The target was the 4-oxalocrotonate tautomerase-like domain-containing protein from Photorhabdus.

Target sequence: MPIIEYLSLEPAPPEAFLKTICDRIQVILQLAPNHVWSFWHPIDPACFFKPDWETASASAPLVKIRCKSTYSNQAVQDIITCVANGIVEVFGVNRDEIYIVVDRVHPDHLFVRGQLWSQ

Starting minibinder sequence: NKLSPGEKARRDAELRPQIIALMKENGMSPEYSAAVLQVAEEAGNYETALELVKIVVRENREAQQ

Structure prediction before any mutation:
């Protein structure tokens, strides 16, 4: 199941942002409800070096996504695009300010639903 | 989107049957179809829901090789 983590200067996400993006990814990946999770990580101003966060009036969150390695490259690209578009829509930032990275989870490296995932 | 609330409601009412028809024409399950419509209704955003379904339709067609 995809997990999306946001690193941000903002202490909390905008209302409904996390659910809205998760729901869109659920549609794209044709997943059952509640199979996409996300977390918001506010970063202390003393604890980052990202110059565009210091000069922008509205800073884009930095995004890290983990998903199973069995999704196609196109599906992963569609997820990335979905998240990027959602960030532009909600934060009003320039697309050039958005950074999204996806890490793929290998079979046998995920514990979920009470067992190791071996697909 | 620049639409007034009334214009948005009219647009959403036009989009909803288009989304339903698109999903039906492409053999999507009743469970998936209900989930799509619920997402659109909860977000108040049928335009985005249509775009997402079009993505799924194209990917499903390519995967059916």
């Amino acid at each position: 199941m995809p997990i999306i983590e946001y690193l941000s200067l903002e202490p909390a996400p905008p209302e409904a942002f996390l659910k809205t993006i998760c729901d869109r990814i659920q549609v794209i990946l044709q997943l059952a409800p509640n199979h996409v999770w996300s977390f918001w990580h506010p970063i202390d101003p003393a604890c980052f070096f990202k110059p565009d966060w210091e000069t922008a009036s509205a800073s884009a969150p930095l995004v890290k996504i983990r998903c199973k390695s069995t999704y196609s490259n196109q599906a992963v690209q569609d997820i990335i695009t979905c998240v990027a578009n959602g960030i532009v829509e909600v934060f009003g930032v320039n697309r050039d300010e958005i950074y999204i990275v996806v890490d793929r989870v290998h079979p046998d490296h995920l514990f979920v639903r009470g067992q190791l995932w071996s697909q | 989107n620049k639409l007034s609330p009334g214009e948005k409601a009219r647009r959403d009412a036009e989009l909803r049957p288009q989304i339903i028809a698109l999903m039906k024409e492409n053999g999507m399950s009743p469970e998936y179809s209900a989930a799509v419509l619920q997402v659109a209704e909860e977000a108040g955003n049928y335009e985005t829901a249509l775009e997402l379904v079009k993505i799924v339709v194209r990917e499903n067609r390519e995967a059916q090789q």

All structures and binding changes here were computed, not measured.

The first variant made the mutation L52D in helix 3 of the starting binder, where leucine had rested against the target's R24, V27 and I28. According to the prediction, the binder held the target about equally well, so the starting design remained the template. Aspartate kept the I28 contact and formed a salt bridge with R24, perhaps offsetting the lost hydrophobic packing. Elsewhere, binder E59 met target Q74, while binder I55 left target D78.

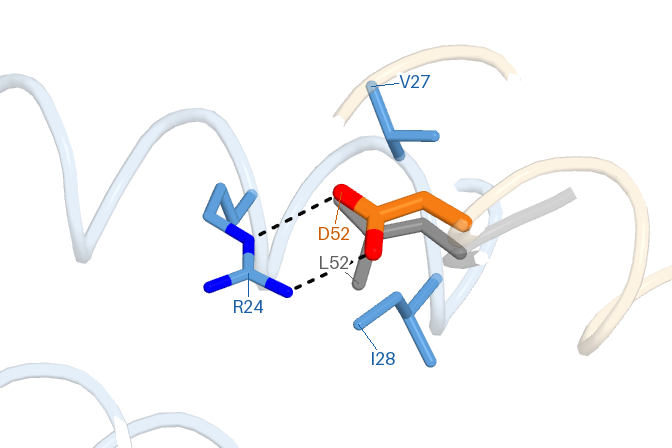
L52D with target R24, V27 and I28, showing the old side chain in gray, the new in orange and target residues in blue. Each close-up shows one of several predicted models, with close polar atoms joined by dashes; a bond that most other predictions lack is treated as absent in the text.

L52Q replaced the same leucine with glutamine. On this prediction, binding would be much weaker. No reliable pose emerged, but a neutral amide plausibly sacrificed hydrophobic contact without offering a salt bridge in return.

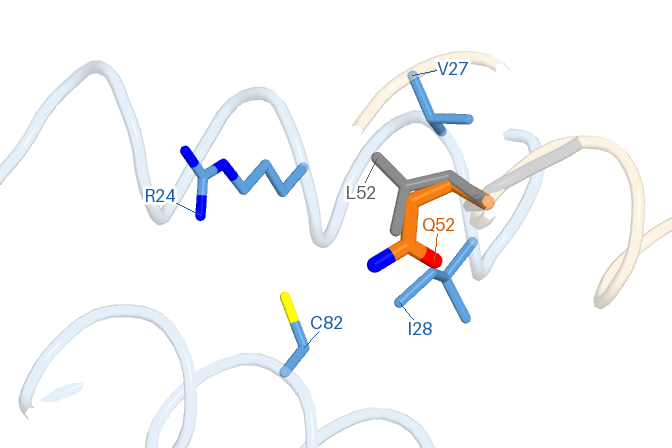
L52Q laid onto the template's pose, with target R24, V27, I28 and C82.

L52W offered tryptophan to that patch of target R24, V27 and I28. The computed call was strongly unfavorable. The binder could not be placed with confidence, and the large ring may have needed more room than the site allowed.

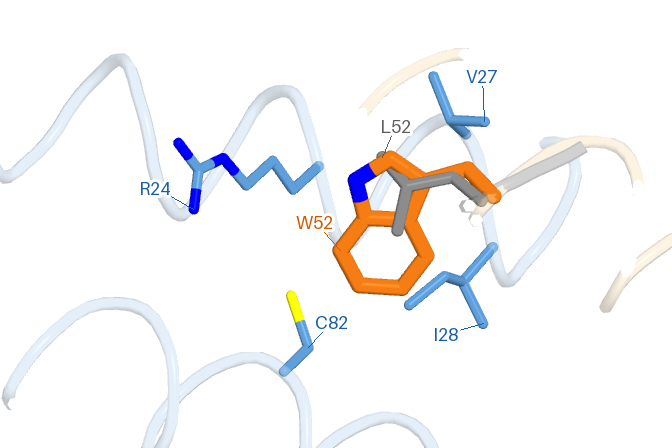
L52W overlaid on the template's pose, with target R24, V27, I28 and C82.

V39Y changed a helix 2 valine that lay against target D23 and V27. The predicted verdict was an impaired binder. Its position on the target was uncertain, though tyrosine may have crowded a spot suited to a compact side chain.

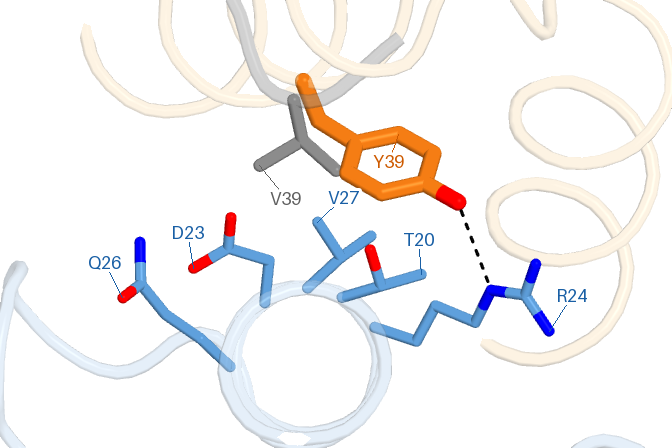
V39Y with nearby target residues, including D23 and V27.

L52S put serine in place of the leucine touching target R24, V27 and I28. According to the prediction, this made the binder worse at holding the target. There was no dependable pose, but serine presumably supplied neither leucine's nonpolar surface nor aspartate's charge.

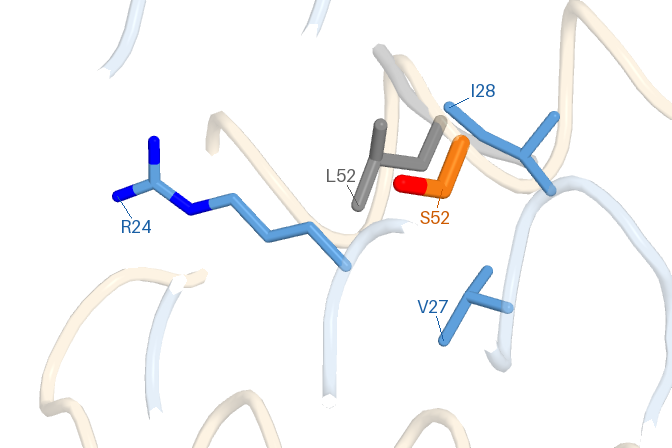
L52S laid onto the template's pose, with target R24, V27 and I28.

K54R altered a helix 3 lysine that had no consistent contact with the target. Modelled binding was essentially unchanged, and the template was kept. Arginine found no regular partner either, as might be expected of a conservative swap outside the interface.

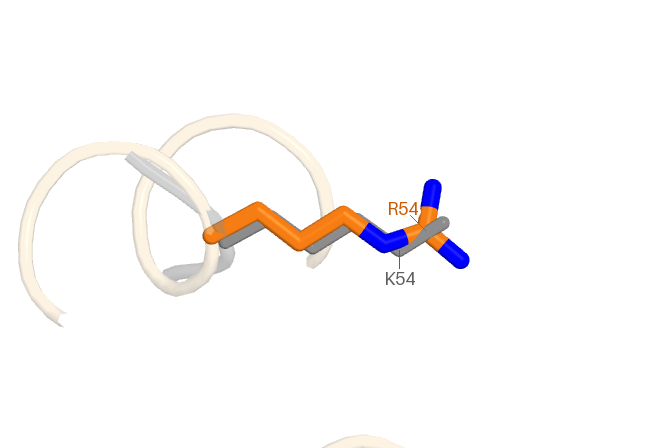
K54R, with no target residue close enough to draw.

N60Q lengthened a helix 3 asparagine that hydrogen-bonded to target Q30. The computed effect on binding was favorable, and this variant became the template. Glutamine only grazed Q30, so the contacts did not explain the gain.

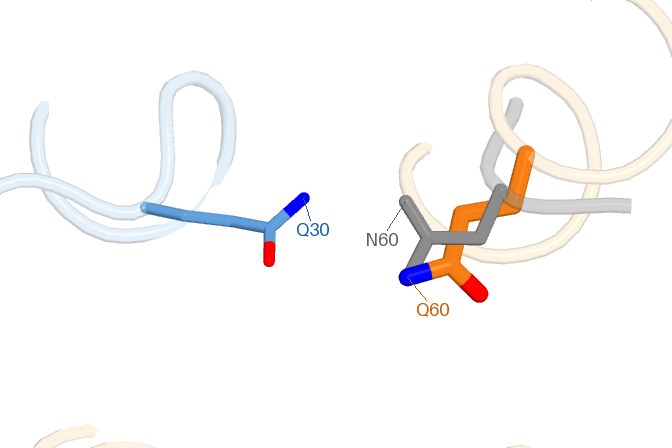
N60Q beside target Q30.

On the N60Q template, V56W replaced a helix 3 valine nestled against target I28 and Q30. The predicted verdict was a severely impaired binder. No trustworthy pose was found, possibly because tryptophan's bulk held the helix away from the target.

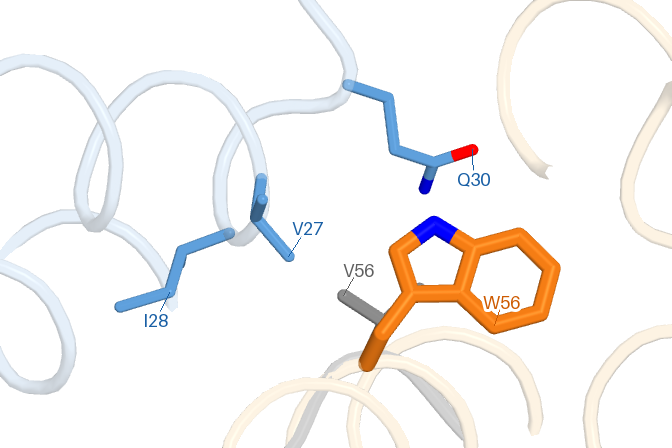
V56W overlaid on the template's pose, with target V27, I28 and Q30.

V56N exchanged that valine for a polar residue of similar size. According to the prediction, the binder became far worse at holding the target. Its placement was again unresolved. Burying an amide beside target I28 would probably be costly, suggesting that polarity mattered here as well as size.

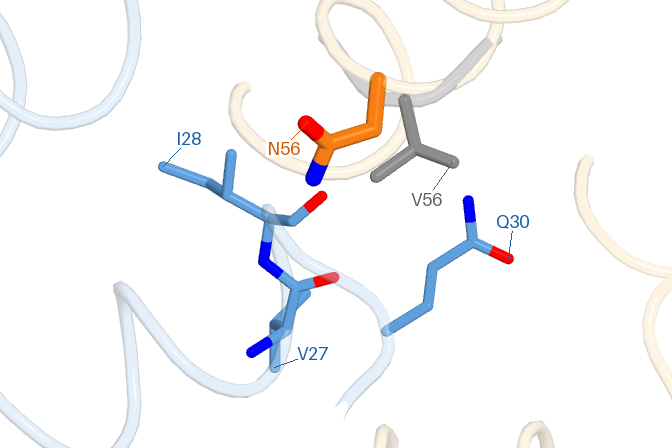
V56N laid onto the template's pose, with target V27, I28 and Q30.

V39E introduced a negative charge where valine had touched target D23 and V27. On this prediction, binding would be far weaker. The new contacts could not be established, but repulsion from D23 was a likely cause. Together with V39Y, this pointed to a preference for a small, uncharged residue.

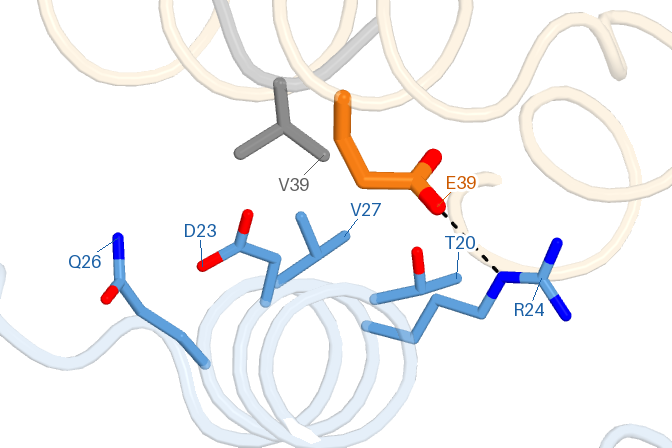
V39E among target residues including D23 and V27.

T48D changed a helix 3 threonine that leaned on target R24. The computed call was unfavorable. Aspartate did form a salt bridge with R24, but the pairing may not have repaid the cost of stripping water from the charges and losing threonine's fit.

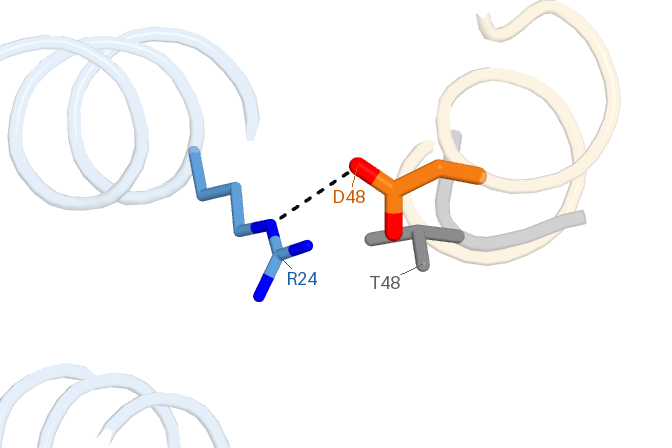
T48D beside target R24.

V36M substituted methionine for a helix 2 valine in contact with target V27. The predicted verdict was a much poorer binder, with no well-defined pose. Both residues are hydrophobic, so methionine's extra length or different shape was the more likely problem.

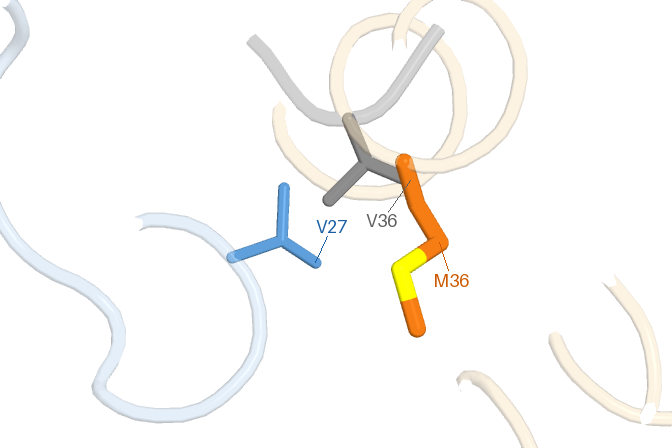
V36M beside target V27.

E42W replaced a helix 2 glutamate that formed a salt bridge with target K19 but also sat near the like charge of target D23. According to the prediction, the binder held the target far less well. No convincing pose remained. Losing the bridge and adding bulk may have outweighed any relief from repulsion, though this variant could not separate those effects.

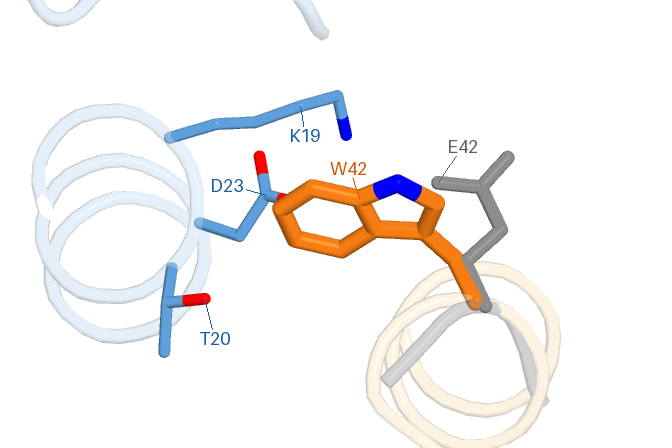
E42W overlaid on the template's pose, with target K19, T20 and D23.

E59N neutralized a helix 3 glutamate that, in the template, touched target Q74 and A75 and lay near the negative D78. On this prediction, binding would be stronger, and E59N joined N60Q in the template. Asparagine hydrogen-bonded to D78, probably turning a repulsion into an attraction. Unlike binder E42, this glutamate had no salt bridge with the target to lose.

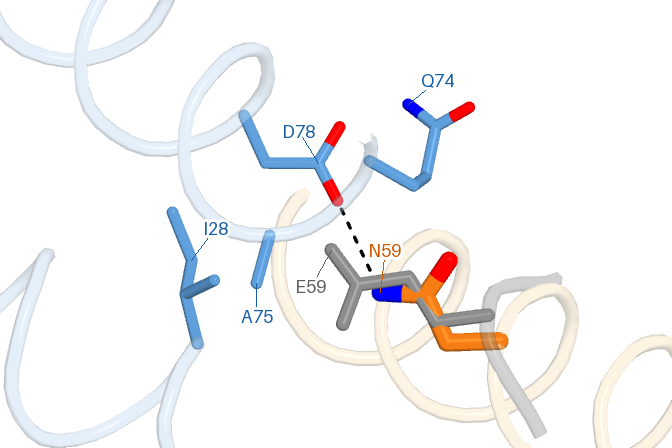
E59N with target I28, Q74, A75 and D78.

T48I placed isoleucine where threonine had met target R24. The computed call was strongly unfavorable. Isoleucine still lay against R24, so the contacts left the drop unexplained. With T48D, it suggested that threonine's particular combination of small size and a hydroxyl group suited this position.

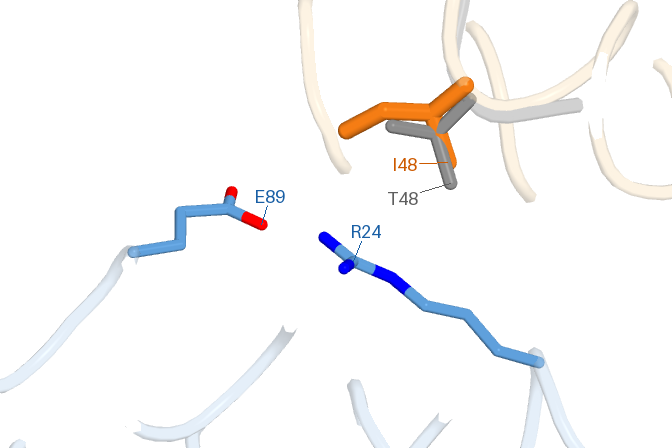
T48I with target R24 and E89.

A35Y enlarged a helix 2 alanine that only brushed target Q26. The predicted verdict was an improved binder, and the mutation was carried forward. Tyrosine hydrogen-bonded to target D23 and Q26 and packed against Q26, V27 and P33, while binder V39 lost its contact with V27. The ring apparently covered surface that alanine could not reach, and its hydroxyl suited the polar residues alongside.

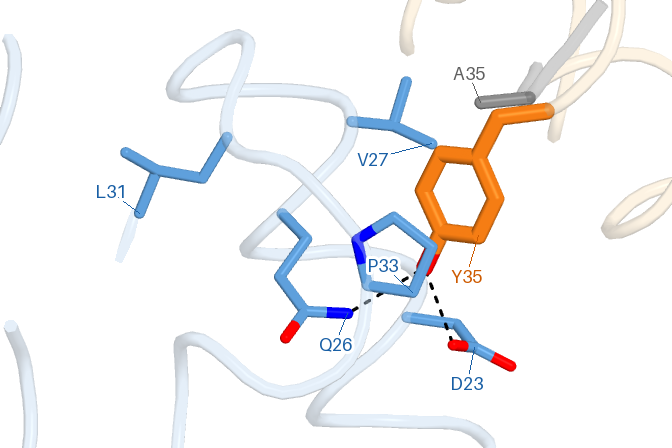
A35Y with target D23, Q26, V27, L31 and P33.

The best design overall combined A35Y, E59N and N60Q, and its predicted binding ranked far above that of the start.

Final sequence: NKLSPGEKARRDAELRPQIIALMKENGMSPEYSAYVLQVAEEAGNYETALELVKIVVRNQREAQQ

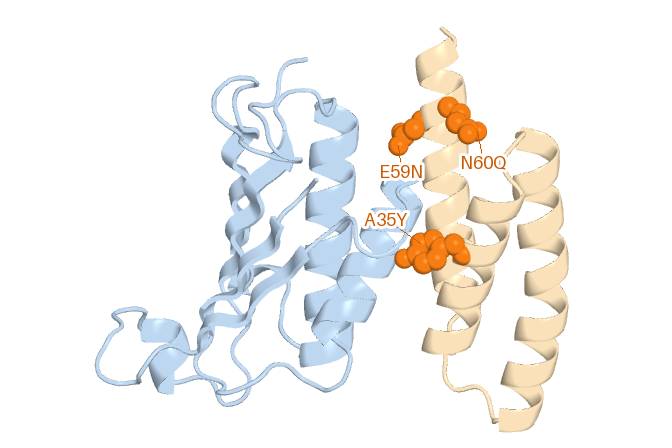
The final complex, with the target in pale blue, the binder in pale orange and side chains that differ from the start as orange spheres.

In the confidently modelled final interface, binder helices 2 and 3 gathered around the target's hydrophobic V27 and I28. The predictions favored modestly sized nonpolar side chains there: binder V36 against V27, L52 across R24, V27 and I28, and V56 against I28 and Q30. Nearby, they favored a compact V39 against target D23 and threonine at position 48 against target R24. Added bulk was rewarded at position 35, where tyrosine supplied both packing and hydrogen bonds. Binder Y32 also packed against target V27 and Q30 and hydrogen-bonded to the V27 backbone, although it was never varied.

Around this center, the predictions favored complementary polar groups: an acidic E42 facing target K19, a neutral hydrogen-bond donor at position 59 facing target D78, and, for unclear reasons, glutamine over asparagine at position 60. Target D78 also received packing from binder I55 and a salt bridge from binder R58, neither tested by mutation.

The changes to avoid, on these predictions, were larger side chains at binder positions 36, 39, 42, 52 and 56, neutral polar ones at 52 and 56, and negative charge at 39 or 59. A new salt bridge to target R24 was not enough in itself, since aspartate only broke even at position 52 and lost ground at position 48.